The target was a bacterial DUF2283 domain-containing protein.

Target sequence: MKVVYDKETDSMTITFKDVEIRDSDEIRPNVIVDYSFDDEIVRIEILHASEMVDNAREIQFAFTESVAA

Starting antibody Fv, numbered sequentially along each chain: VH: EVQLVESGGALVQPGRSLRLSCAASGFTFSDLLMHWVRQAPGKGLEWVSGISASGSSTGYADSVKGRFTISRDNAKNSLYLQVNSLRAEDTALYYCVKDNGHRIGSRYSPTGFDYWGQGTLVTVSS VL: DIVMTQFPLSLPVTPGEPASISCRSSQSLLIFRPTPRLDWYLQKPGQSPQLLIYLVSNRASGVPDRFSGSGSGTDFTLKISRVEAEDVGVYYCMQSSKLYTFGQGTRLEIK

Folding the sequences together gives this model.
Amino acid sequence: MKVVYDKETDSMTITFKDVEIRDSDEIRPNVIVDYSFDDEIVRIEILHASEMVDNAREIQFAFTESVAA
Amino acid sequence: EVQLVESGGALVQPGRSLRLSCAASGFTFSDLLMHWVRQAPGKGLEWVSGISASGSSTGYADSVKGRFTISRDNAKNSLYLQVNSLRAEDTALYYCVKDNGHRIGSRYSPTGFDYWGQGTLVTVSS
Amino acid sequence: DIVMTQFPLSLPVTPGEPASISCRSSQSLLIFRPTPRLDWYLQKPGQSPQLLIYLVSNRASGVPDRFSGSGSGTDFTLKISRVEAEDVGVYYCMQSSKLYTFGQGTRLEIK
Repeated sequence: MKVVYDKETDSMTITFKDVEIRDSDEIRPNVIVDYSFDDEIVRIEILHASEMVDNAREIQFAFTESVAA
Repeated sequence: EVQLVESGGALVQPGRSLRLSCAASGFTFSDLLMHWVRQAPGKGLEWVSGISASGSSTGYADSVKGRFTISRDNAKNSLYLQVNSLRAEDTALYYCVKDNGHRIGSRYSPTGFDYWGQGTLVTVSS
Repeated sequence: DIVMTQFPLSLPVTPGEPASISCRSSQSLLIFRPTPRLDWYLQKPGQSPQLLIYLVSNRASGVPDRFSGSGSGTDFTLKISRVEAEDVGVYYCMQSSKLYTFGQGTRLEIK
């Protein structure tokens, strides 16, 4: 999974698969989903990302595994 | 002017293979999705396969999956369909079809199948 | 798999009269996408199919105003306000929300 923030366009792109798309849909304002020929979500594009998050340049990532930690 | 010219259709026996070709002109071939659609004699339309602009992503109807392979050569403005293990039910006129898309960056917004070739006839008969 | 069912299958029409063709999907096209991807095609006798309507209601370039599309979810309609002799042929709907599936066709004939 790859996450890229583009400062020039203020857009955040979350890529799940590096494949060419069949089509794209804006599922809600400023959120675009890109789909493969297998109808799988390939990429999510978030426009005006700095207006949606506290810090568009910071990503926190965690696995939810064991409760002992 | 958009032109799509199919070739490679023939009369063949079941179990044989053919390679269908489509020569495209009049648009930027490498920018658009392309498709094959077939029509059995006296019957309706059936989507067979589609391919992304670069050729890296493909889709197939269940009826041909595993037997047919779509490909393209963007340097030659050509679309191909390798049709293997042919069956009587594959008898049809095969159309090369242009997807009409609107591209913005990496996005693609299709707006129908706007140009169709004249078709190439595949007849599978024992 | 989405099955597209058209009705009627045969539609004789007097020139100058309206015509209406229905297309029904086996599943809502909104389940897969926020906008239904439904097209209409006309295949005139001896010709390749041609695009009439895309995305439910948008006329393709060069398509006369007498053609209109509507619908939502599972039920879609193509209307011809005043049928002309050149409208003879077989009309197909196609969904492209989950791969591509055509309806079985509606043959429009002049009486």

All structures were computed, and any gain, loss or preservation of binding was a prediction rather than a measurement.

## Design 1

The first substitution was heavy-chain p.Arg107Val in CDR-H3, where the arginine lay against target Ser24, Ile32 and Glu45 and formed a salt bridge with the glutamate. Predicted affinity was essentially unchanged, so the starting Fv remained the working design. Valine rested on target Asp25, Glu26 and Ile32 instead. The salt bridge seemed dispensable, perhaps offset by new contacts between CDR-H2 and target Phe37.

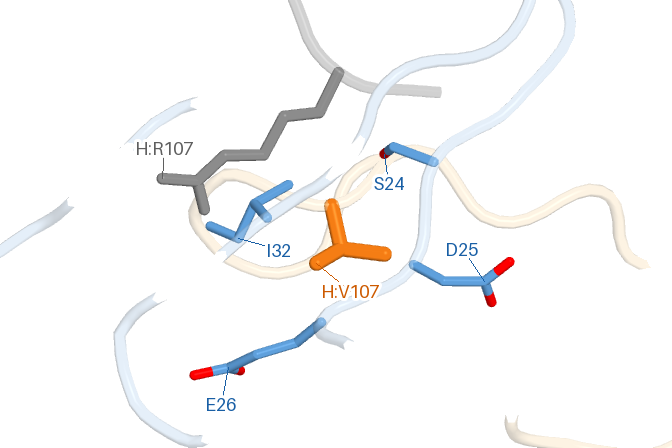
Heavy-chain p.Arg107Val near target Ser24, Asp25, Glu26 and Ile32, with the old binder overlaid on the new pose (old side chain gray, new orange, target blue). In every panel, a dashed line is a polar contact in that particular model; the text counts only contacts that most of the models share.

## Design 2

Heavy-chain p.Tyr108Phe was paired with light-chain p.Arg37Tyr. The tyrosine had touched target Ile21 and hydrogen-bonded to Ser24 through its backbone, while the CDR-L1 arginine had salt-bridged target Asp23 and Asp25 and bonded to the Ser24 backbone. This design ranked lower and could not be docked reliably. Phenylalanine can make the same backbone bonds, so removing a positive charge beside the aspartates was the likelier cause.

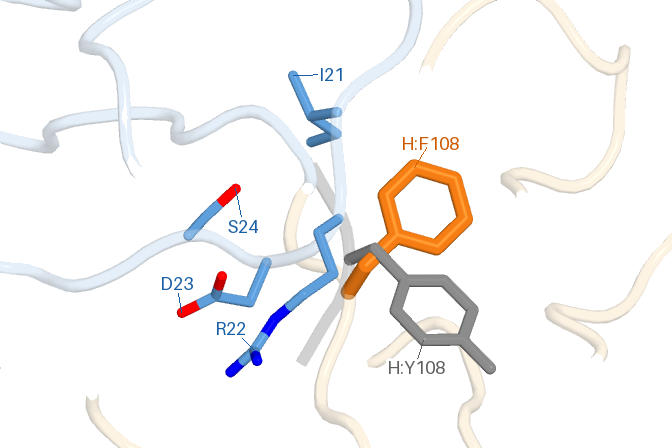
Heavy-chain p.Tyr108Phe with target Ile21, Arg22, Asp23 and Ser24.

## Design 3

Next came heavy-chain p.Leu33Ala, at a CDR-H1 residue resting on target Arg22 and Phe37, and heavy-chain p.Arg107Tyr, at the salt bridge to target Glu45. Predicted affinity fell, and the binding mode became uncertain. Since valine had been tolerated at heavy-chain 107, lost charge alone was an unlikely explanation. Alanine may have left a gap, or tyrosine may have fitted poorly.

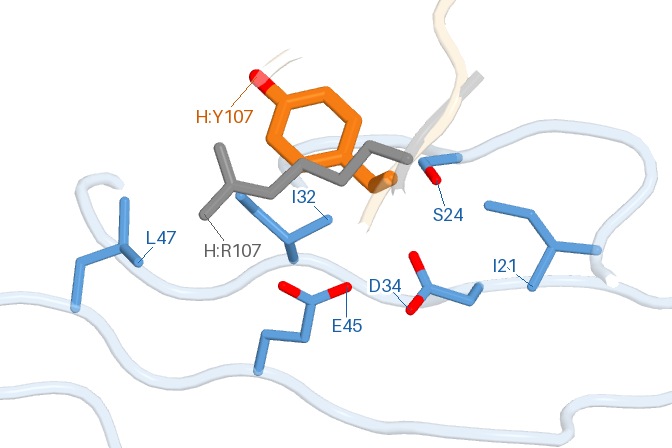
Heavy-chain p.Arg107Tyr with target Ile21, Ser24, Ile32, Asp34, Glu45 and Leu47.

## Design 4

Heavy-chain p.Ser54Asn and p.Gly55Tyr altered CDR-H2, where the serine held target Glu20 through side-chain and backbone hydrogen bonds and the glycine only grazed it. The pair ranked level with the working design and was not kept. Asparagine retained the backbone bond and leaned on Glu20, while tyrosine found no lasting partner. The bulky ring probably pointed away from the target.

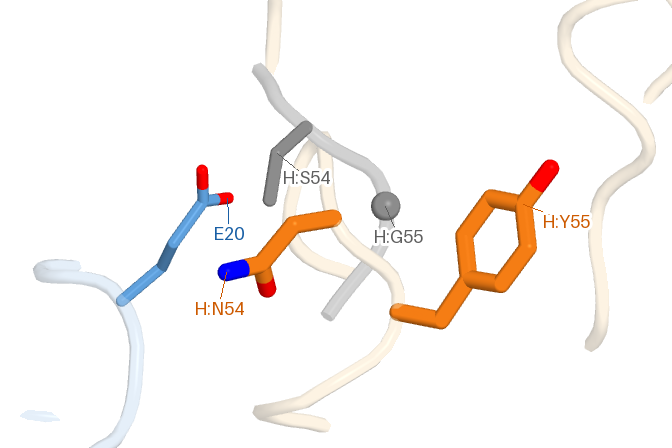
Heavy-chain p.Ser54Asn and p.Gly55Tyr beside target Glu20.

## Design 5

Heavy-chain p.Tyr108Asn changed the residue at target Ile21 and Ser24, and light-chain p.Tyr100Glu changed a CDR-L3 tyrosine that lay along target Arg22 and hydrogen-bonded to it. Together they were predicted to diminish binding, and no dependable pose emerged. Glutamate could in principle pair with arginine, but it probably replaced an aromatic surface poorly and added negative charge against an acidic target.

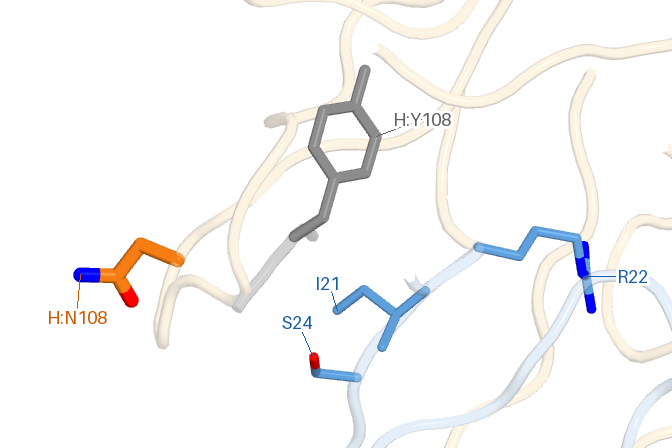
Heavy-chain p.Tyr108Asn, overlaid on the earlier design's pose, with target Ile21, Arg22 and Ser24.

## Design 6

Light-chain p.Pro34Lys and p.Arg37Asn both lay in CDR-L1. The proline had rested on target Asp25 and Ile27, and the arginine had paired with target Asp23 and Asp25. The variant scored below the working design, with its placement unresolved. Moving the positive charge along the loop apparently did not substitute for the arginine's geometry, although losing the rigid proline could also have mattered.

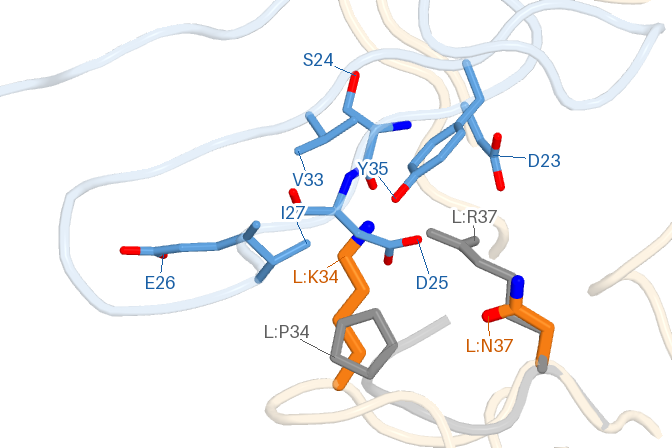
Light-chain p.Pro34Lys and p.Arg37Asn, overlaid on the earlier design's pose, with target Asp23 through Ile27, Val33 and Tyr35.

## Design 7

Heavy-chain p.Ser56Arg replaced a hydrogen-bond partner of target Glu20, and heavy-chain p.Pro110Asp replaced a CDR-H3 proline lying against target Asp23. Predicted affinity was lower, and the complex could not be modelled with confidence. Aspartate beside Asp23 would be expected to repel it, and arginine may have been too long for the serine's place.

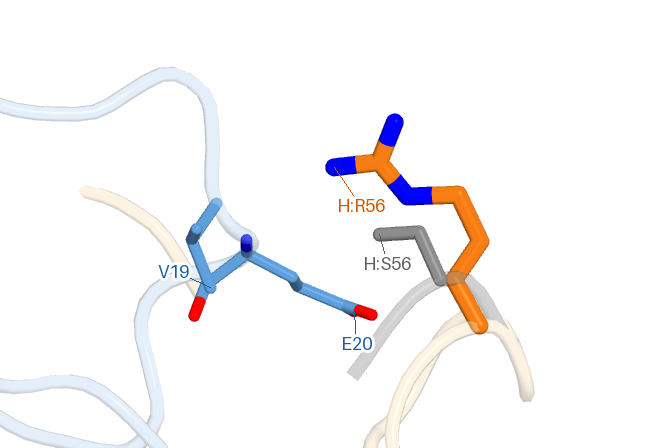
Heavy-chain p.Ser56Arg with target Val19 and Glu20.

## Design 8

Histidines entered through heavy-chain p.Leu33His and p.Ser52His. The leucine had contacted target Arg22 and Phe37, and the serine had sat against target Glu20 and hydrogen-bonded to it. This combination ranked lower and gave no trustworthy pose. Rigid, polar rings may have crowded this part of the interface, though neither was tested alone.

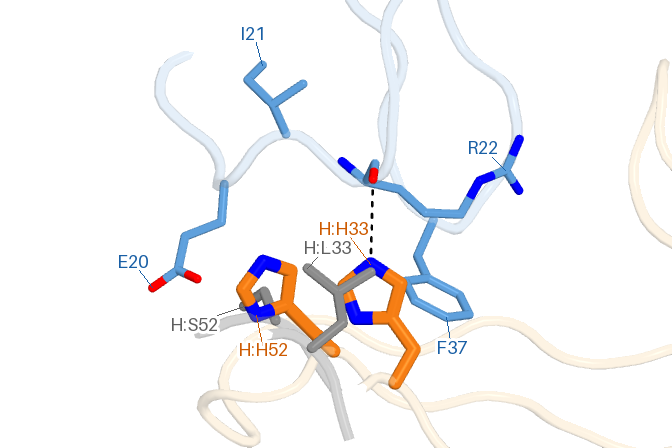
Heavy-chain p.Ser52His and p.Leu33His with target Glu20, Ile21, Arg22 and Phe37.

## Design 9

Heavy-chain p.Tyr108Trp enlarged the ring that touched target Ile21, at the position whose backbone bonded to target Ser24. Predicted affinity held steady, and the working design stayed as it was. Tryptophan lay against target Asp23 and Ser24 without those hydrogen bonds, and heavy-chain Arg107 lost contact with target Ser24 and Ile32. The broader ring probably traded one set of interactions for another.

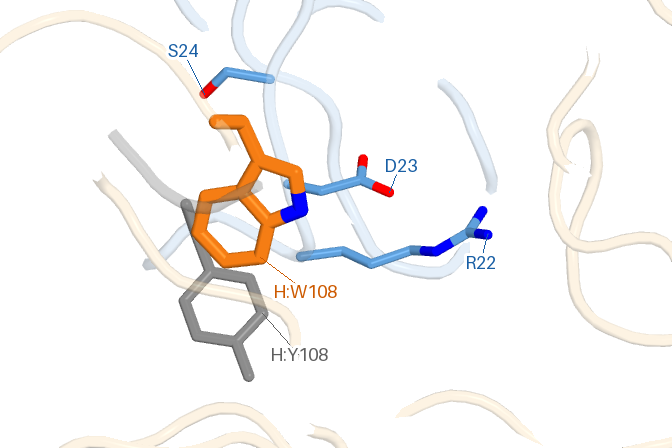
Heavy-chain p.Tyr108Trp with target Arg22, Asp23 and Ser24, the old binder overlaid on the new pose.

## Design 10

Heavy-chain p.Ser52Ala removed a hydroxyl that hydrogen-bonded to target Glu20. Predicted affinity rose, and this became the working design. Alanine still touched Glu20, and the backbone of heavy-chain Ser56 gained a hydrogen bond to it. The smaller side chain may have let the loop settle around the carboxylate, consistent with the histidine variant having fared poorly.

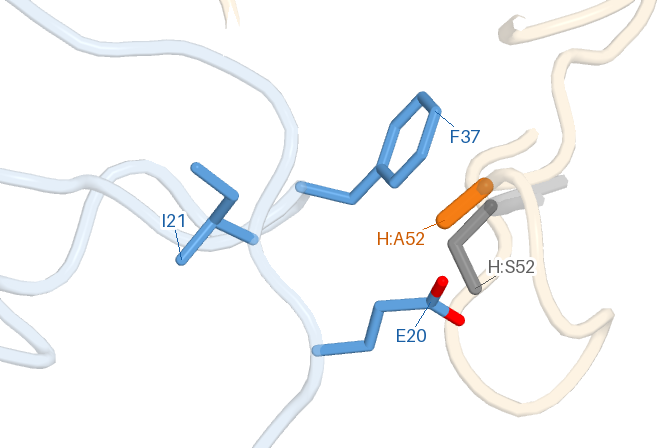
Heavy-chain p.Ser52Ala with target Glu20, Ile21 and Phe37.

## Design 11

Heavy-chain p.Ala53Leu came with light-chain p.Ile31Arg. The alanine had bonded to target Glu20 through its backbone, and the isoleucine had no persistent target contact. The pair scored above the working design and was carried forward. Leucine kept the backbone bond, arginine found no stable partner, and the backbone of light-chain Phe32 gained a hydrogen bond to target Tyr35. These contacts did not clearly explain the gain, though extra positive charge might have suited the acidic target.

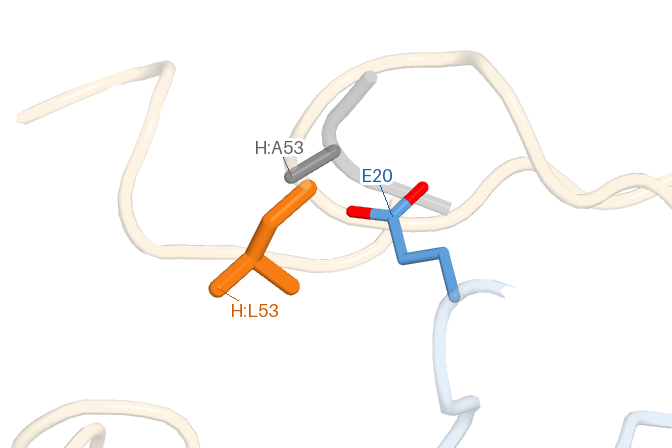
Heavy-chain p.Ala53Leu beside target Glu20.

## Design 12

Heavy-chain p.Gly59Ser and p.Ser109Tyr enlarged residues that only brushed target Phe37 and Ser24, respectively. The ranking hardly moved, and neither was retained. Both new side chains made fuller contact with those same partners, while the bond from light-chain Phe32 to target Tyr35 disappeared. There seemed to be room at both positions, but filling it this way brought no net predicted benefit.

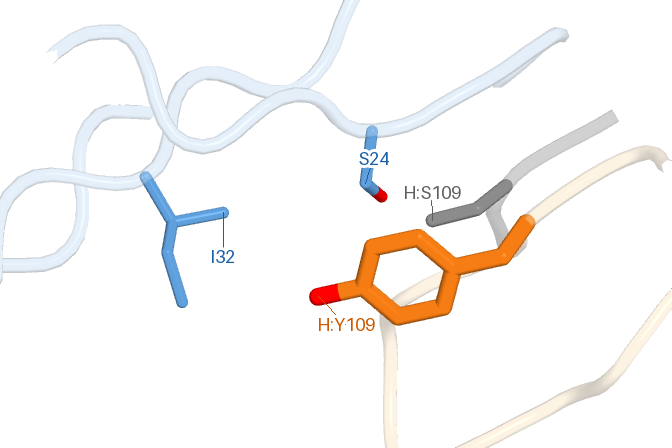
Heavy-chain p.Ser109Tyr with target Ser24 and Ile32.

## Design 13

Heavy-chain p.Ala52Trp was combined with light-chain p.Leu99Met. The alanine had touched target Glu20, and the CDR-L3 leucine had rested on target Phe37 and shared a backbone hydrogen bond with it. Predicted affinity fell sharply, leaving no credible pose. Methionine was the conservative change, so tryptophan was the stronger suspect, in keeping with limited space at heavy-chain 52.

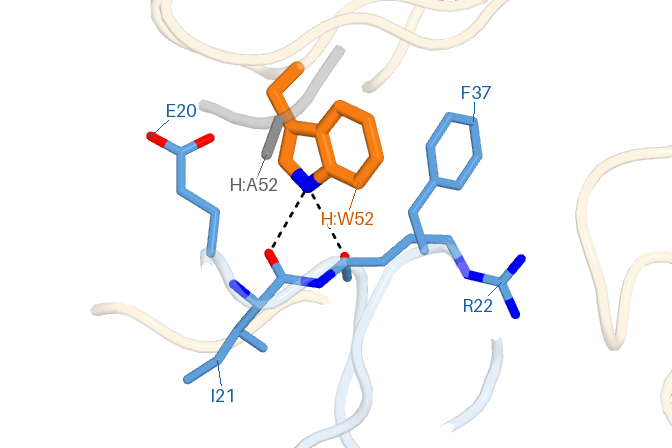
Heavy-chain p.Ala52Trp with target Glu20, Ile21, Arg22 and Phe37.

## Design 14

Heavy-chain p.Gly50Phe added a ring where glycine had skimmed target Phe37, and heavy-chain p.Arg107Asn replaced the residue contacting target Ser24, Ile32 and Glu45. The design ranked far lower. Phenylalanine did reach Phe37, and asparagine hydrogen-bonded to target Ser24, Asp34, Arg43 and Glu45. However, heavy-chain Leu33 lost target Arg22, and heavy-chain Ala52 and Gly55 lost target Glu20. The ring may have displaced these anchors, outweighing the new bonds.

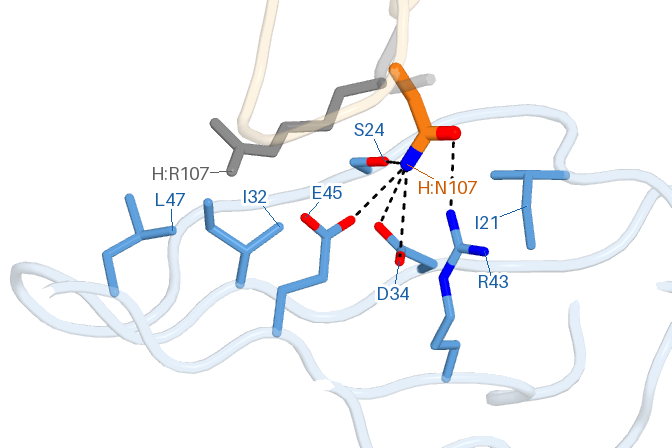
Heavy-chain p.Arg107Asn with target Ile21, Ser24, Ile32, Asp34, Arg43, Glu45 and Leu47.

## Design 15

Heavy-chain p.Ile51Glu changed a residue at the fringe of target Phe37, and light-chain p.Ser97Gln changed one whose backbone bonded to target Arg22. The substitutions were predicted to diminish binding. Glutamine kept that bond and added one to target Asp39, but glutamate made no consistent contact. Heavy-chain Ala52 and Leu53 let go of target Glu20, and heavy-chain Leu33 of target Arg22. A charge at the normally inward-facing heavy-chain 51 may have distorted CDR-H2.

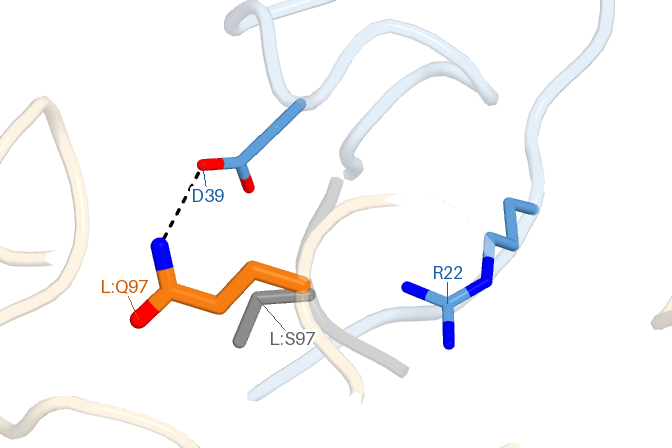
Light-chain p.Ser97Gln with target Arg22 and Asp39.

## Design 16

Heavy-chain p.Gly55Asp and p.Gly59Ser replaced one glycine whose backbone bonded to target Glu20 and another that scarcely reached target Phe37. Predicted affinity was much lower, with no well-defined pose. The serine had been tolerated in design 12, which pointed to the aspartate. Because tyrosine had earlier been accepted at heavy-chain 55, repulsion from Glu20 seemed likelier than a strict need for glycine.

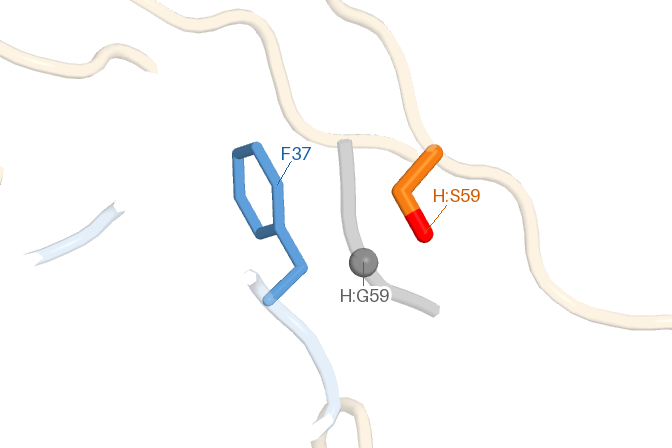
Heavy-chain p.Gly59Ser beside target Phe37.

## Design 17

Heavy-chain p.Arg107His and p.Ser109Phe changed the salt-bridge partner of target Glu45 and a serine just within reach of target Ser24. The pair was predicted to boost binding and became the working design. Histidine kept the contacts with target Ser24, Ile32 and Glu45 and hydrogen-bonded to Asp34 and Glu45. Phenylalanine covered target Ser24, Asp25 and Ile32. The rings plausibly combined polar bonding with nonpolar burial across the target's strands, but their contributions could not be separated.

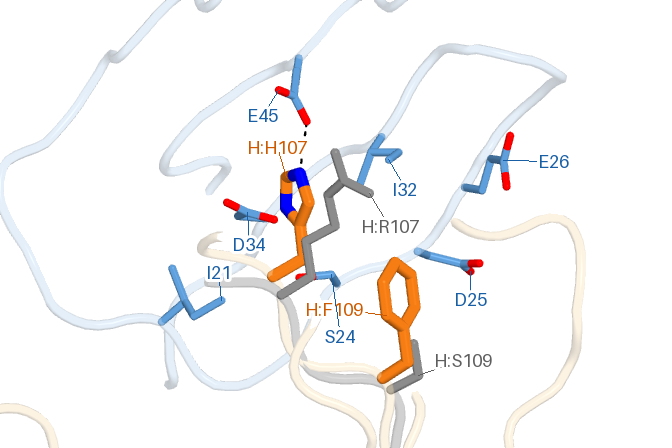
Heavy-chain p.Arg107His and p.Ser109Phe with target Ile21, Ser24, Asp25, Glu26, Ile32, Asp34 and Glu45.

## What the predictions favored

Design 17 was the overall best, ranking far higher than the start with a confidently modelled interface. It carried heavy-chain p.Ser52Ala, p.Ala53Leu, p.Arg107His and p.Ser109Phe, plus light-chain p.Ile31Arg.

Final sequence: VH: EVQLVESGGALVQPGRSLRLSCAASGFTFSDLLMHWVRQAPGKGLEWVSGIALSGSSTGYADSVKGRFTISRDNAKNSLYLQVNSLRAEDTALYYCVKDNGHRIGSHYFPTGFDYWGQGTLVTVSS VL: DIVMTQFPLSLPVTPGEPASISCRSSQSLLRFRPTPRLDWYLQKPGQSPQLLIYLVSNRASGVPDRFSGSGSGTDFTLKISRVEAEDVGVYYCMQSSKLYTFGQGTRLEIK

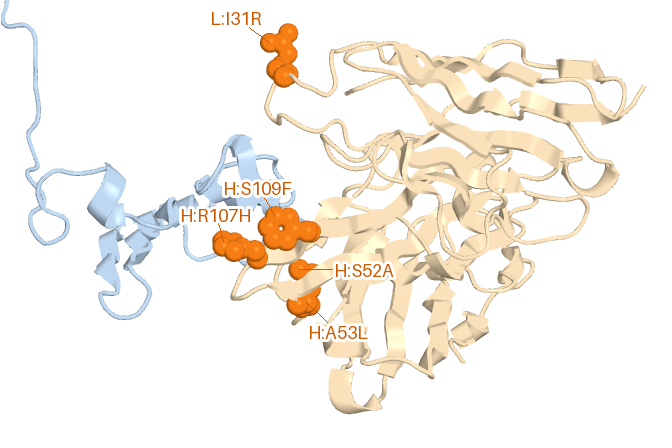
The final complex, with the target pale blue, the binder pale orange and side chains differing from the start as orange spheres.

Around target Glu20, the predictions favored a close-fitting CDR-H2, with alanine at heavy-chain 52 and hydrogen bonds from the backbone and serines of heavy-chain 53 to 57. Target Arg22 was best held by heavy-chain Leu33, light-chain Tyr100 and the backbone of light-chain 96 and 97, with light-chain Leu99 against target Phe37.

The acidic stretch around target Asp23 and Asp25 suited arginines at light-chain 33 and 37, with prolines at light-chain 34 and heavy-chain 110 supplying close contact. Along the strands, the preferred CDR-H3 had a compact hydrogen-bonding ring at 107 facing target Asp34 and Glu45, an aromatic at 108 beside target Ser24, and phenylalanine at 109 over target Ile32.

The features to avoid, inferred mostly from paired substitutions, were bulk at heavy-chain 50 or 52, acidic residues at heavy-chain 51, 55 or 110 or light-chain 100, and loss of heavy-chain Leu33 or light-chain Arg37. New hydrogen bonds elsewhere did not rescue predicted affinity when the hold on target Glu20 and Arg22 loosened.